# Replacements in a minibinder against an HxlR-type protein

The starting design is an 86-residue minibinder with three helices. It rests mainly helix 3, supported by helix 1, against an HTH hxlR-type domain-containing protein from Pyramidobacter.

Target sequence: MIPEDFAEKITFNRTWDLLSHRWKFYVVYLLGERPLRFGELRRLCAAVSRVTLTGYLRQLEQEGFISCHKLSEPALFAEYALTDLGRSALPLVRQLIAWGDEAD

Starting design: LSEQQQRILQEVKAKYDEFKRRARGRSAREVDRLGEEAAREIARLVSQADDPLFAALLFSQAMYKIAAYVERARRREEAEGGGSSN

Structure prediction before any mutation:
């Protein structure tokens, strides 16, 4: 049984954070290869709803890991790319993705 | 990764592997209990990290792996023990 103070601190956020952080890991991992548009991220993260993906991108942007650049004319798209901070986290993210993929 | 982060990452991986080893062949209830113990131990390890982002990301991934293992153990028990006669 998880200790009471431990459970209280992370029970609600643990479930949400686990799901959120996993897809946030994957978004950072994907952007490590190259900048991607929202539609490309939607396709690569097909299991995640549009609203949820938008929330992850907003959180990553607020935390300083990614940036959103409006493409200049004639493109009306926005592109997401890793910031320097996001790129510095990439080695950890790669390790965690690889660990998550290990067969049990 | 810094030297501290690498050591904590390896220790967390080792705790997860120990959990798997202890959980092999156990009932789903026992696997769940062992998972809770592993989660507590891992929380203590990640709390040693100086970088709270590192701690949060590593903990999240570890909890996901434990939860997935517990779910697979439950499915396996249902297939082998609870559903022996279809």
């Amino acid at each position: 049984m998880i200790p009471e103070d431990f459970a209280e601190k992370i029970t609600f956020n643990r479930t949400w954070d686990l799901l959120s952080h996993r897809w946030k890991f994957y978004v950072v991992y994907l952007l490590g290869e190259r900048p991607l548009r929202f539609g490309e991220l939607r396709r690569l993260c097909a299991a995640v709803s549009r609203v949820t993906l938008t929330g992850y991108l907003r959180q990553l942007e607020q935390e300083g890991f990614i940036s959103c650049h409006k493409l200049s004319e004639p493109a009306l798209f926005a592109e997401y790319a890793l910031t320097d901070l996001g790129r510095s986290a990439l080695p950890l993210v790669r390790q965690l993705i690889a660990w998550g993929d290990e067969a049990d | 990764l810094s030297e501290q982060q690498q050591r904590i990452l390896q220790e967390v991986k080792a705790k997860y592997d120990e959990f798997k080893r202890r959980a092999r062949g156990r009932s789903a209830r026992e696997v769940d209990r062992l998972g809770e113990e592993a989660a507590r131990e891992i929380a203590r390890l990640v709390s040693q990290a100086d970088d709270p982002l590192f701690a949060a990301l590593l903990f999240s991934q570890a909890m996901y792996k434990i939860a997935a293992y517990v779910e697979r153990a439950r499915r396996r028990e249902e297939a082998e023990g609870g559903g022996s006669s279809n």

The binder's V12, K13, Y16, Q61, A62 and K65 surround target W99, while K20, K65 and R72 form salt bridges with target D104. Along helix 3, L57 meets the hydrophobic target residues F25 and L92, and Y64 hydrogen-bonds to target R22.

All structures and binding effects here are computed, not observed in experiments. Each mutant is compared with the parent sequence, meaning the best design so far. Residues belong to the binder unless marked as the target's.

## Mutant 1

Q: What do E36D and A39V in helix 2 do alongside K65S in helix 3?

A: Predicted binding is weaker. K65 lies against target W99 and G100, hydrogen-bonds to the former's backbone and pairs with target D104, whereas E36 and A39 make no lasting contact. The mutant cannot be placed reliably, but a short, neutral serine would plausibly forfeit the lysine's interactions.

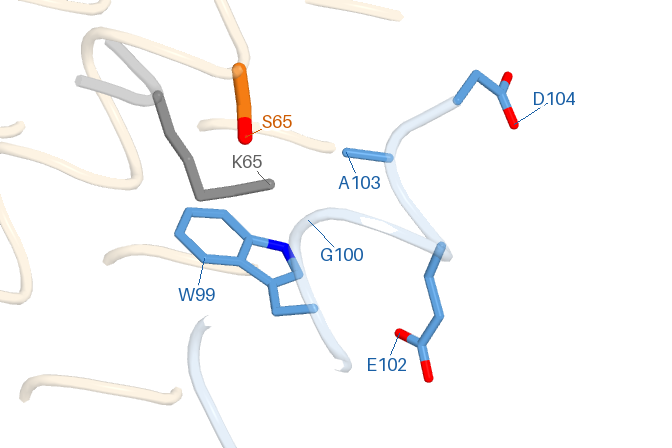
K65S near target W99, G100 and D104, with the old side chain gray, the new one orange and target residues blue. Each close-up shows one of several predicted models, with close polar atoms joined by dashes; the text goes by what most predictions agree on, which may be fewer bonds.

## Mutant 2

Q: How does the design respond to E36L with L53K?

A: It is inferior by the score, and its binding geometry is uncertain. In the parent sequence, L53 in helix 3 touches target F65. A charge beside that aromatic ring may be costly, though E36L could also contribute.

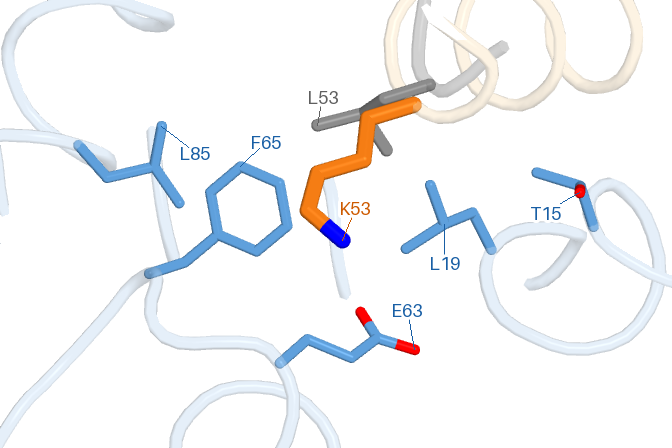
L53K with target E63, F65 and L85.

## Mutant 3

Q: What follows from R24Q in a loop and L57M in helix 3?

A: Predicted affinity is about the same, so neither replacement is kept. Position 24 has no stable target contact either way. L57 touches target F25 and L92, while methionine meets target A89, L92, V93 and L96, apparently trading one hydrophobic fit for a comparable one.

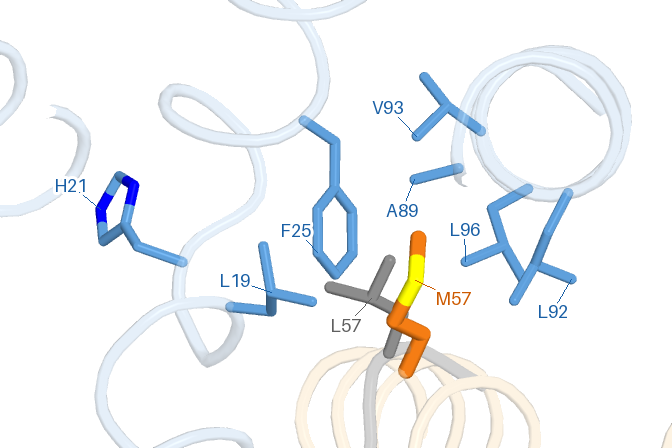
L57M among target F25, A89, L92, V93 and L96.

## Mutant 4

Q: How do L1E, Y16L and A39S fare together?

A: They give a poorer predicted binder with no dependable pose. The N-terminal L1 normally touches target L92, and Y16 packs against target W99 while hydrogen-bonding to target D104. Leucine cannot supply that bond and glutamate is ill suited to nonpolar packing, so either loss may matter.

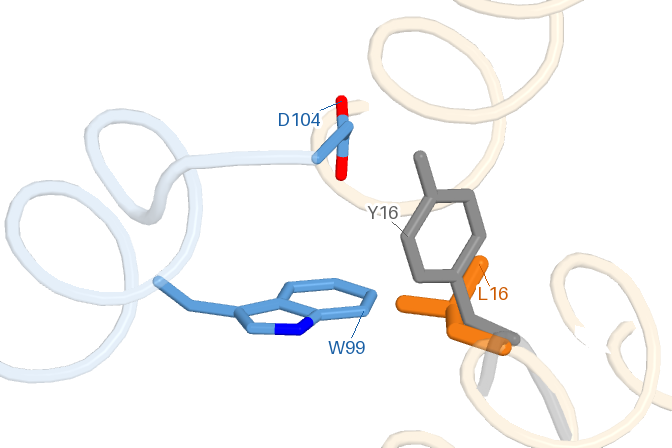
Y16L, laid onto the parent's pose, beside target W99 and D104.

## Mutant 5

Q: What is the effect of L9G in helix 1 with F54L in helix 3?

A: Predicted affinity is lower. The parent's L9 and F54 rest on target Q95 and L92, respectively. No clear arrangement emerges for the mutant, but both replacements shrink contacting side chains, and glycine may also loosen its helix.

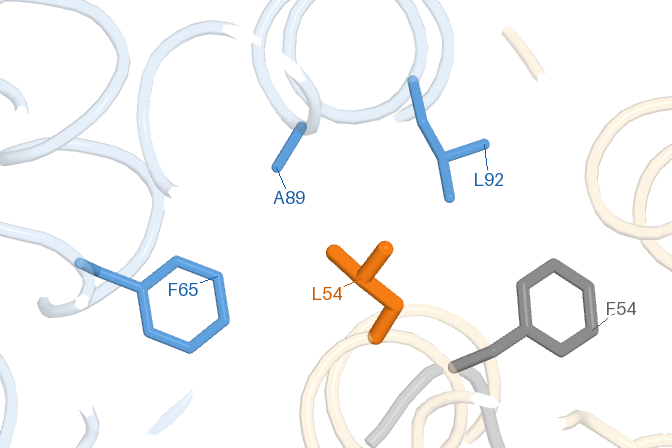
F54L near target F65, A89 and L92.

## Mutant 6

Q: What happens with R40N in helix 2 and Y69H in helix 3?

A: The mutant is level by the score, and the parent sequence stays. N40 grazes target I2, where arginine has no steady partner, and H69 gives up the tyrosine's packing against target D104. That packing appears dispensable in this combination.

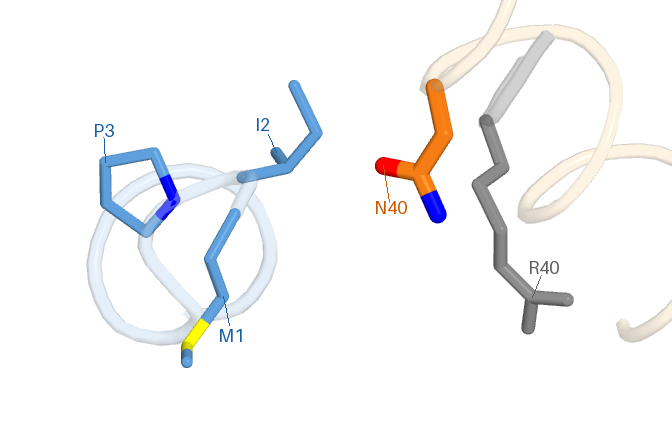
R40N beside target M1, I2 and P3.

## Mutant 7

Q: How does helix 3 take A62F and K65I?

A: Predicted binding weakens, and the model cannot settle on a complex. Both original residues touch target W99. Phenylalanine may crowd a space sized for alanine, while isoleucine cannot reproduce the lysine's hydrogen bond or its salt bridge to target D104.

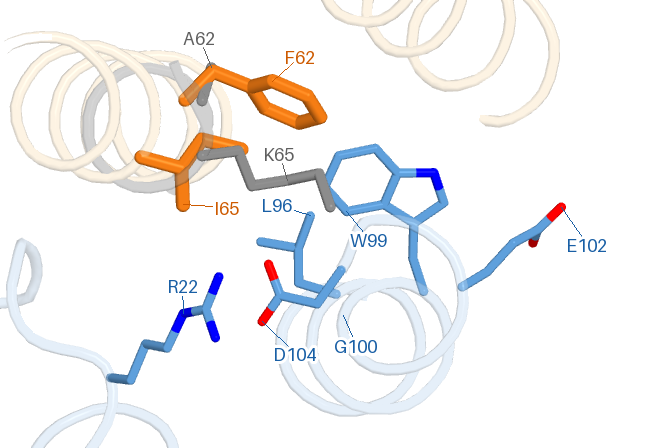
K65I and A62F around target L96, W99, G100 and D104.

## Mutant 8

Q: Where does Y16E with F59M stand against the parent sequence?

A: It is inferior by the score, with no trustworthy placement. Glutamate would remove the ring lying on target W99 and could repel target D104, the tyrosine's hydrogen-bond partner. F59M may also disturb packing against target I10.

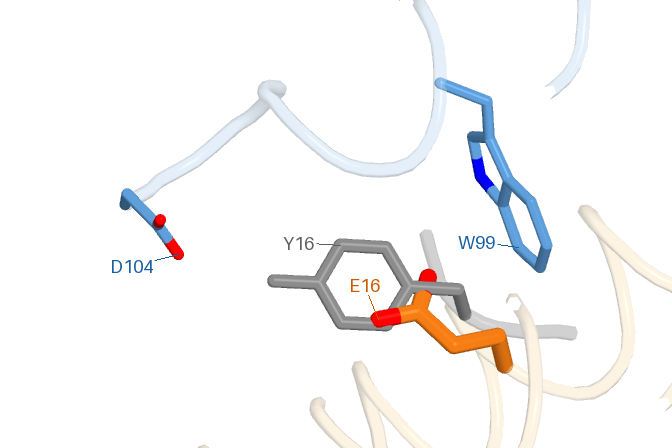
Y16E with target W99 and D104.

## Mutant 9

Q: What comes of L57Q and Y64F, both in helix 3?

A: The result is a poorer predicted binder whose contacts are unresolved. Glutamine brings polarity to target F25 and L92, at a position that accepts leucine or methionine. Phenylalanine lacks the hydroxyl with which Y64 can bond to target R22. Either change could explain the decline.

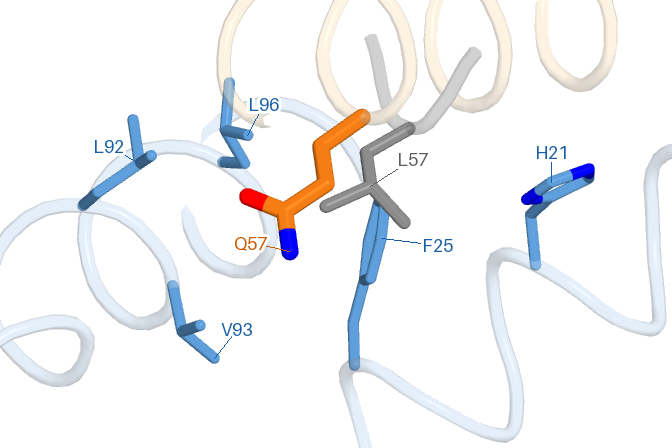
L57Q among target F25, L92, V93 and L96.

## Mutant 10

Q: What do R26K in a loop and S60E and Q61F in helix 3 produce?

A: Predicted binding is far stronger, and this mutant becomes the parent sequence. F61 loses the glutamine's hydrogen bond to the backbone of target L96, but retains packing with target F25, L96 and W99 and adds target G100. An aromatic ring probably fills this hydrophobic site more fully.

Position 60 also shifts from target L18 to target F25, and K13 gains a salt bridge to target E102, so the ring cannot take sole credit. Position 26 still makes no lasting contact.

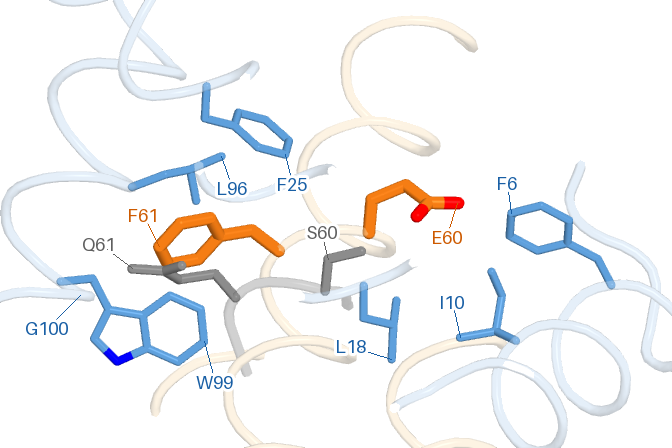
Q61F and S60E with target L18, F25, L96, W99 and G100.

## Mutant 11

Q: How does the new parent sequence respond to Y16A and A56F?

A: Predicted affinity drops. A16 still touches target W99 but loses target D104, and V12 loses its hold on target W99. F56 finds no steady partner, where alanine brushes target I2. New contacts, E60 pairing with target K9 and Y64 meeting target L18, apparently do not compensate.

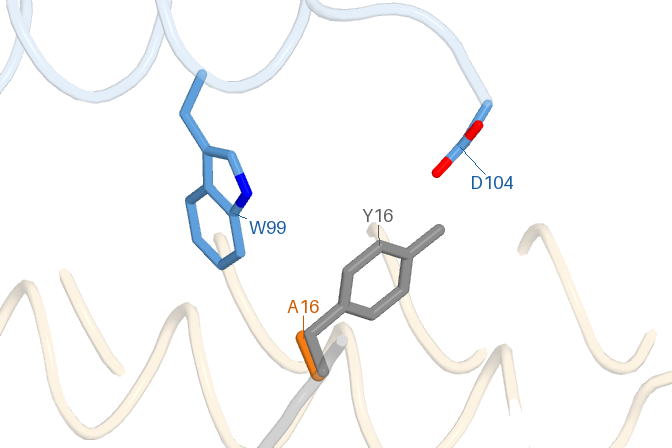
Y16A beside target W99 and D104.

## Mutant 12

Q: What is the effect of E60N, F61L and M63K in helix 3?

A: The mutant is far inferior by the score and has no reliable bound position. Leucine removes the ring between target F25 and W99, and asparagine alters another contact with target F25. Lysine puts a charge where M63 meets target I10 and L18. Together they probably disrupt the central packing.

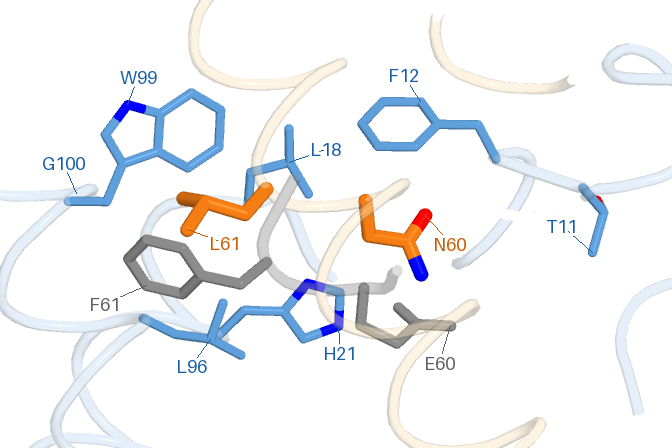
F61L and E60N near target L18, H21, L96 and W99.

## Mutant 13

Q: How do Y16N and L57E fare?

A: Predicted binding is much weaker, with no convincing complex. Asparagine is probably too short to span target W99 and D104 as tyrosine does. Glutamate would carry a charge into the leucine's nonpolar seat against target F25 and L92.

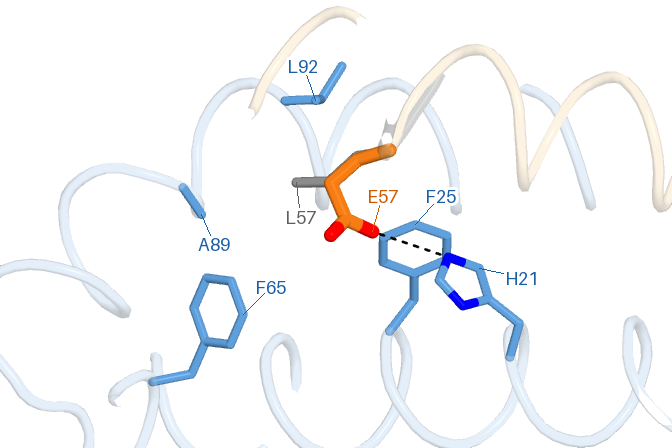
L57E with target F25, A89 and L92.

## Mutant 14

Q: What happens when L1A accompanies F61M?

A: This is a far poorer predicted binder. A1 loses the leucine's contacts with target L92 and Q95, and the bridge from K13 to target E102 disappears. M61 touches the same residues as phenylalanine, so its contacts alone reveal no defect. A flexible chain may fit less snugly than a ring, but L1A could equally be responsible.

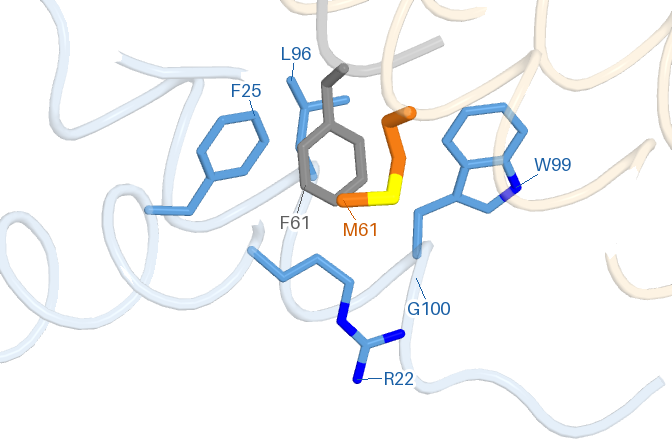
F61M among target F25, L96, W99 and G100.

## Mutant 15

Q: What follows from E36Q in helix 2 with F61Y in helix 3?

A: Predicted affinity is higher, and both replacements enter the parent sequence. Y61 keeps the ring's packing partners and hydrogen-bonds to the backbone of target L96, seemingly combining what phenylalanine and glutamine each offer.

E36 touches target T11 in the preceding parent, and Q36 reaches target F12 as well. A39 also meets target F12, and V46 and F59 meet target P3, although V12 leaves target W99. The gain could arise at either site.

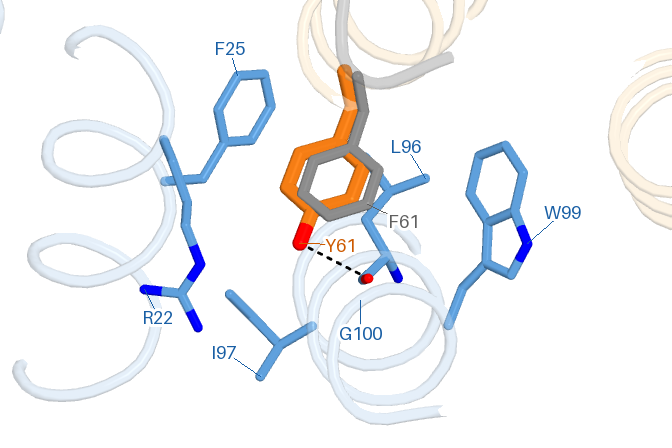
F61Y with target F25, L96, W99 and G100.

## Mutant 16

Q: How do L1H at the N-terminus and L9T in helix 1 compare with this parent sequence?

A: They are far inferior by the score. H1 loses target L92, and T9 only skims target L92 and Q95, where leucine packs against the latter. V46 and F59 also part from target P3. The two leucines may help seat the whole binder in a way these more polar residues cannot.

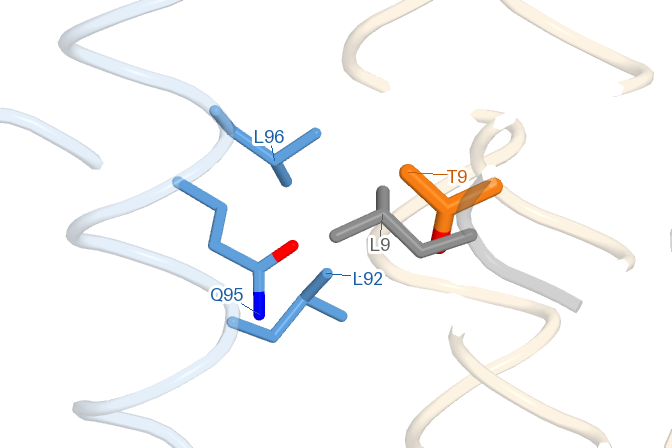
L9T beside target L92, Q95 and L96.

## Mutant 17

Q: What do A62E, R72H and R75N do along helix 3?

A: Predicted affinity is much lower, and the pose is undetermined. Glutamate adds bulk and charge where A62 meets target W99, and histidine is unlikely to preserve the salt bridge from R72 to target D104. R75 only brushes target W16, so its replacement may matter less.

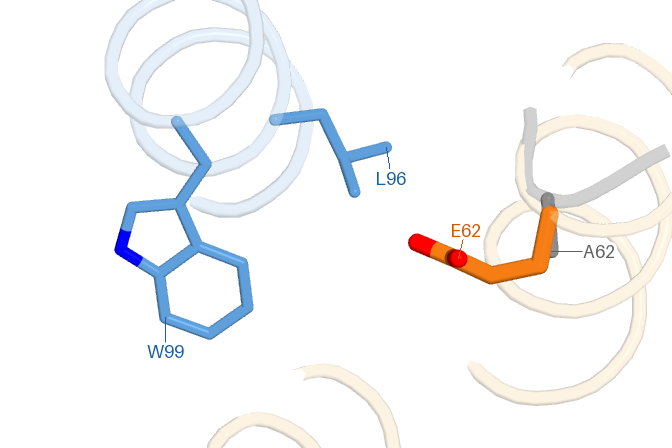
A62E near target L96 and W99.

## Mutant 18

Q: How does Q36K in helix 2 combine with E71Q in helix 3?

A: The pair weakens predicted binding. K36 keeps target F12 but loses target T11, while Q71 exchanges packing against target L19 for a hydrogen bond to target T15. A39 leaves target F12, and V46 and F59 leave target P3, suggesting a looser grip on the target's N-terminal segment.

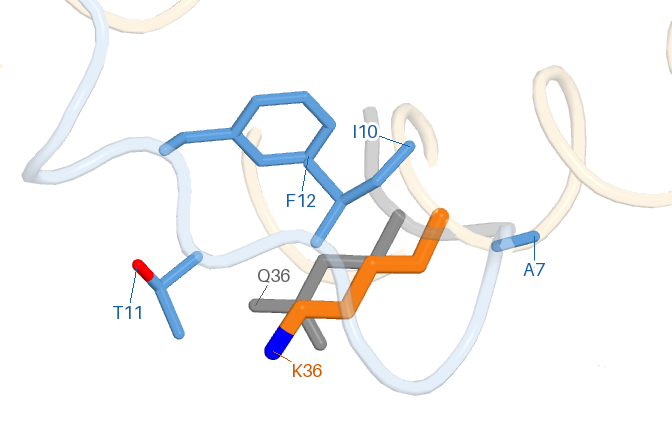
Q36K with target A7, I10, T11 and F12.

## Mutant 19

Q: What comes of F59Y, A68V and V70R in helix 3?

A: The mutant is a poorer predicted binder. F59 covers target P3, F6 and A7, whereas tyrosine keeps only the last, adding a hydrogen bond to its backbone. Position 68 moves its faint contact from target L19 to target L18. R70 loses the valine's contact with target F12, as Q36 and A39 lose theirs, and V46 leaves target P3. The lost packing probably outweighs the new bond.

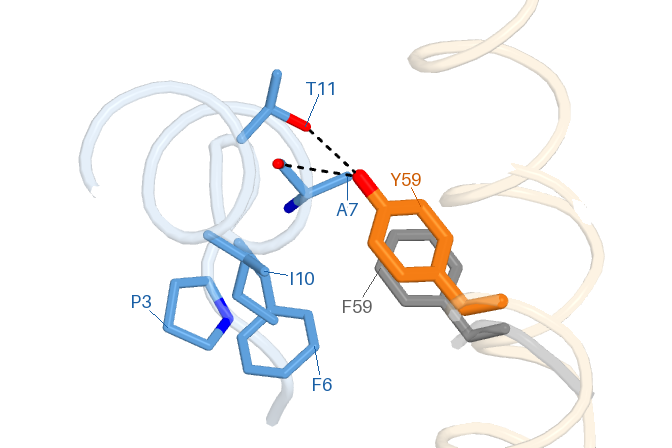
F59Y near target P3, F6 and A7.

## The final design and what the target favors

Mutant 15 is the best design overall, far superior to the start by the score and with a confidently predicted interface. It carries R26K, E36Q, S60E and Q61Y.

Final sequence: LSEQQQRILQEVKAKYDEFKRRARGKSAREVDRLGQEAAREIARLVSQADDPLFAALLFEYAMYKIAAYVERARRREEAEGGGSSN

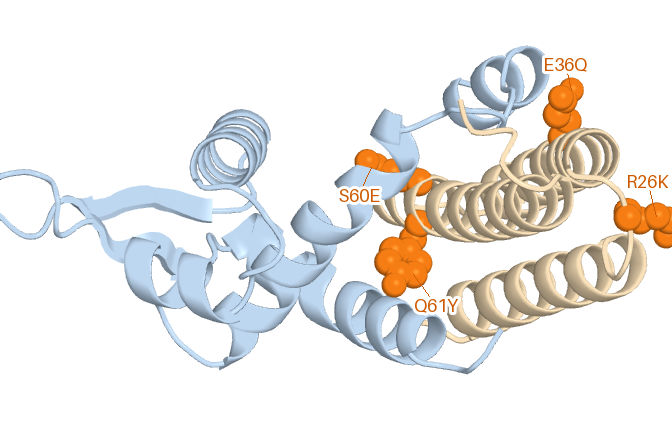
The whole final complex, with the target pale blue, the binder pale orange and side chains that differ from the start as orange spheres.

Every mutant combines replacements, so preferences at single positions remain inferences. At the centre, the predictions favor an aromatic residue at 61 against target F25, L96, W99 and G100, especially a tyrosine that also bonds to the backbone. Around it they favor a small alanine at 62, leucine or methionine at 57, and hydrophobic side chains at 1, 9, 53, 54 and 63.

For polar contacts, they favor Y16 and the positively charged K20, K65 and R72 around target D104, with Y64 bonding to target R22. Along the target's N-terminal segment, they favor F59 against target P3, F6 and A7, and neutral Q36 and nonpolar V70 against target F12.

The predictions disfavor mutants that put charge into the hydrophobic contacts at 53, 57, 63 or 70, enlarge A62, swap the ring at 61 for an aliphatic chain, or give up Y16, K65 or the leucines at 1 and 9.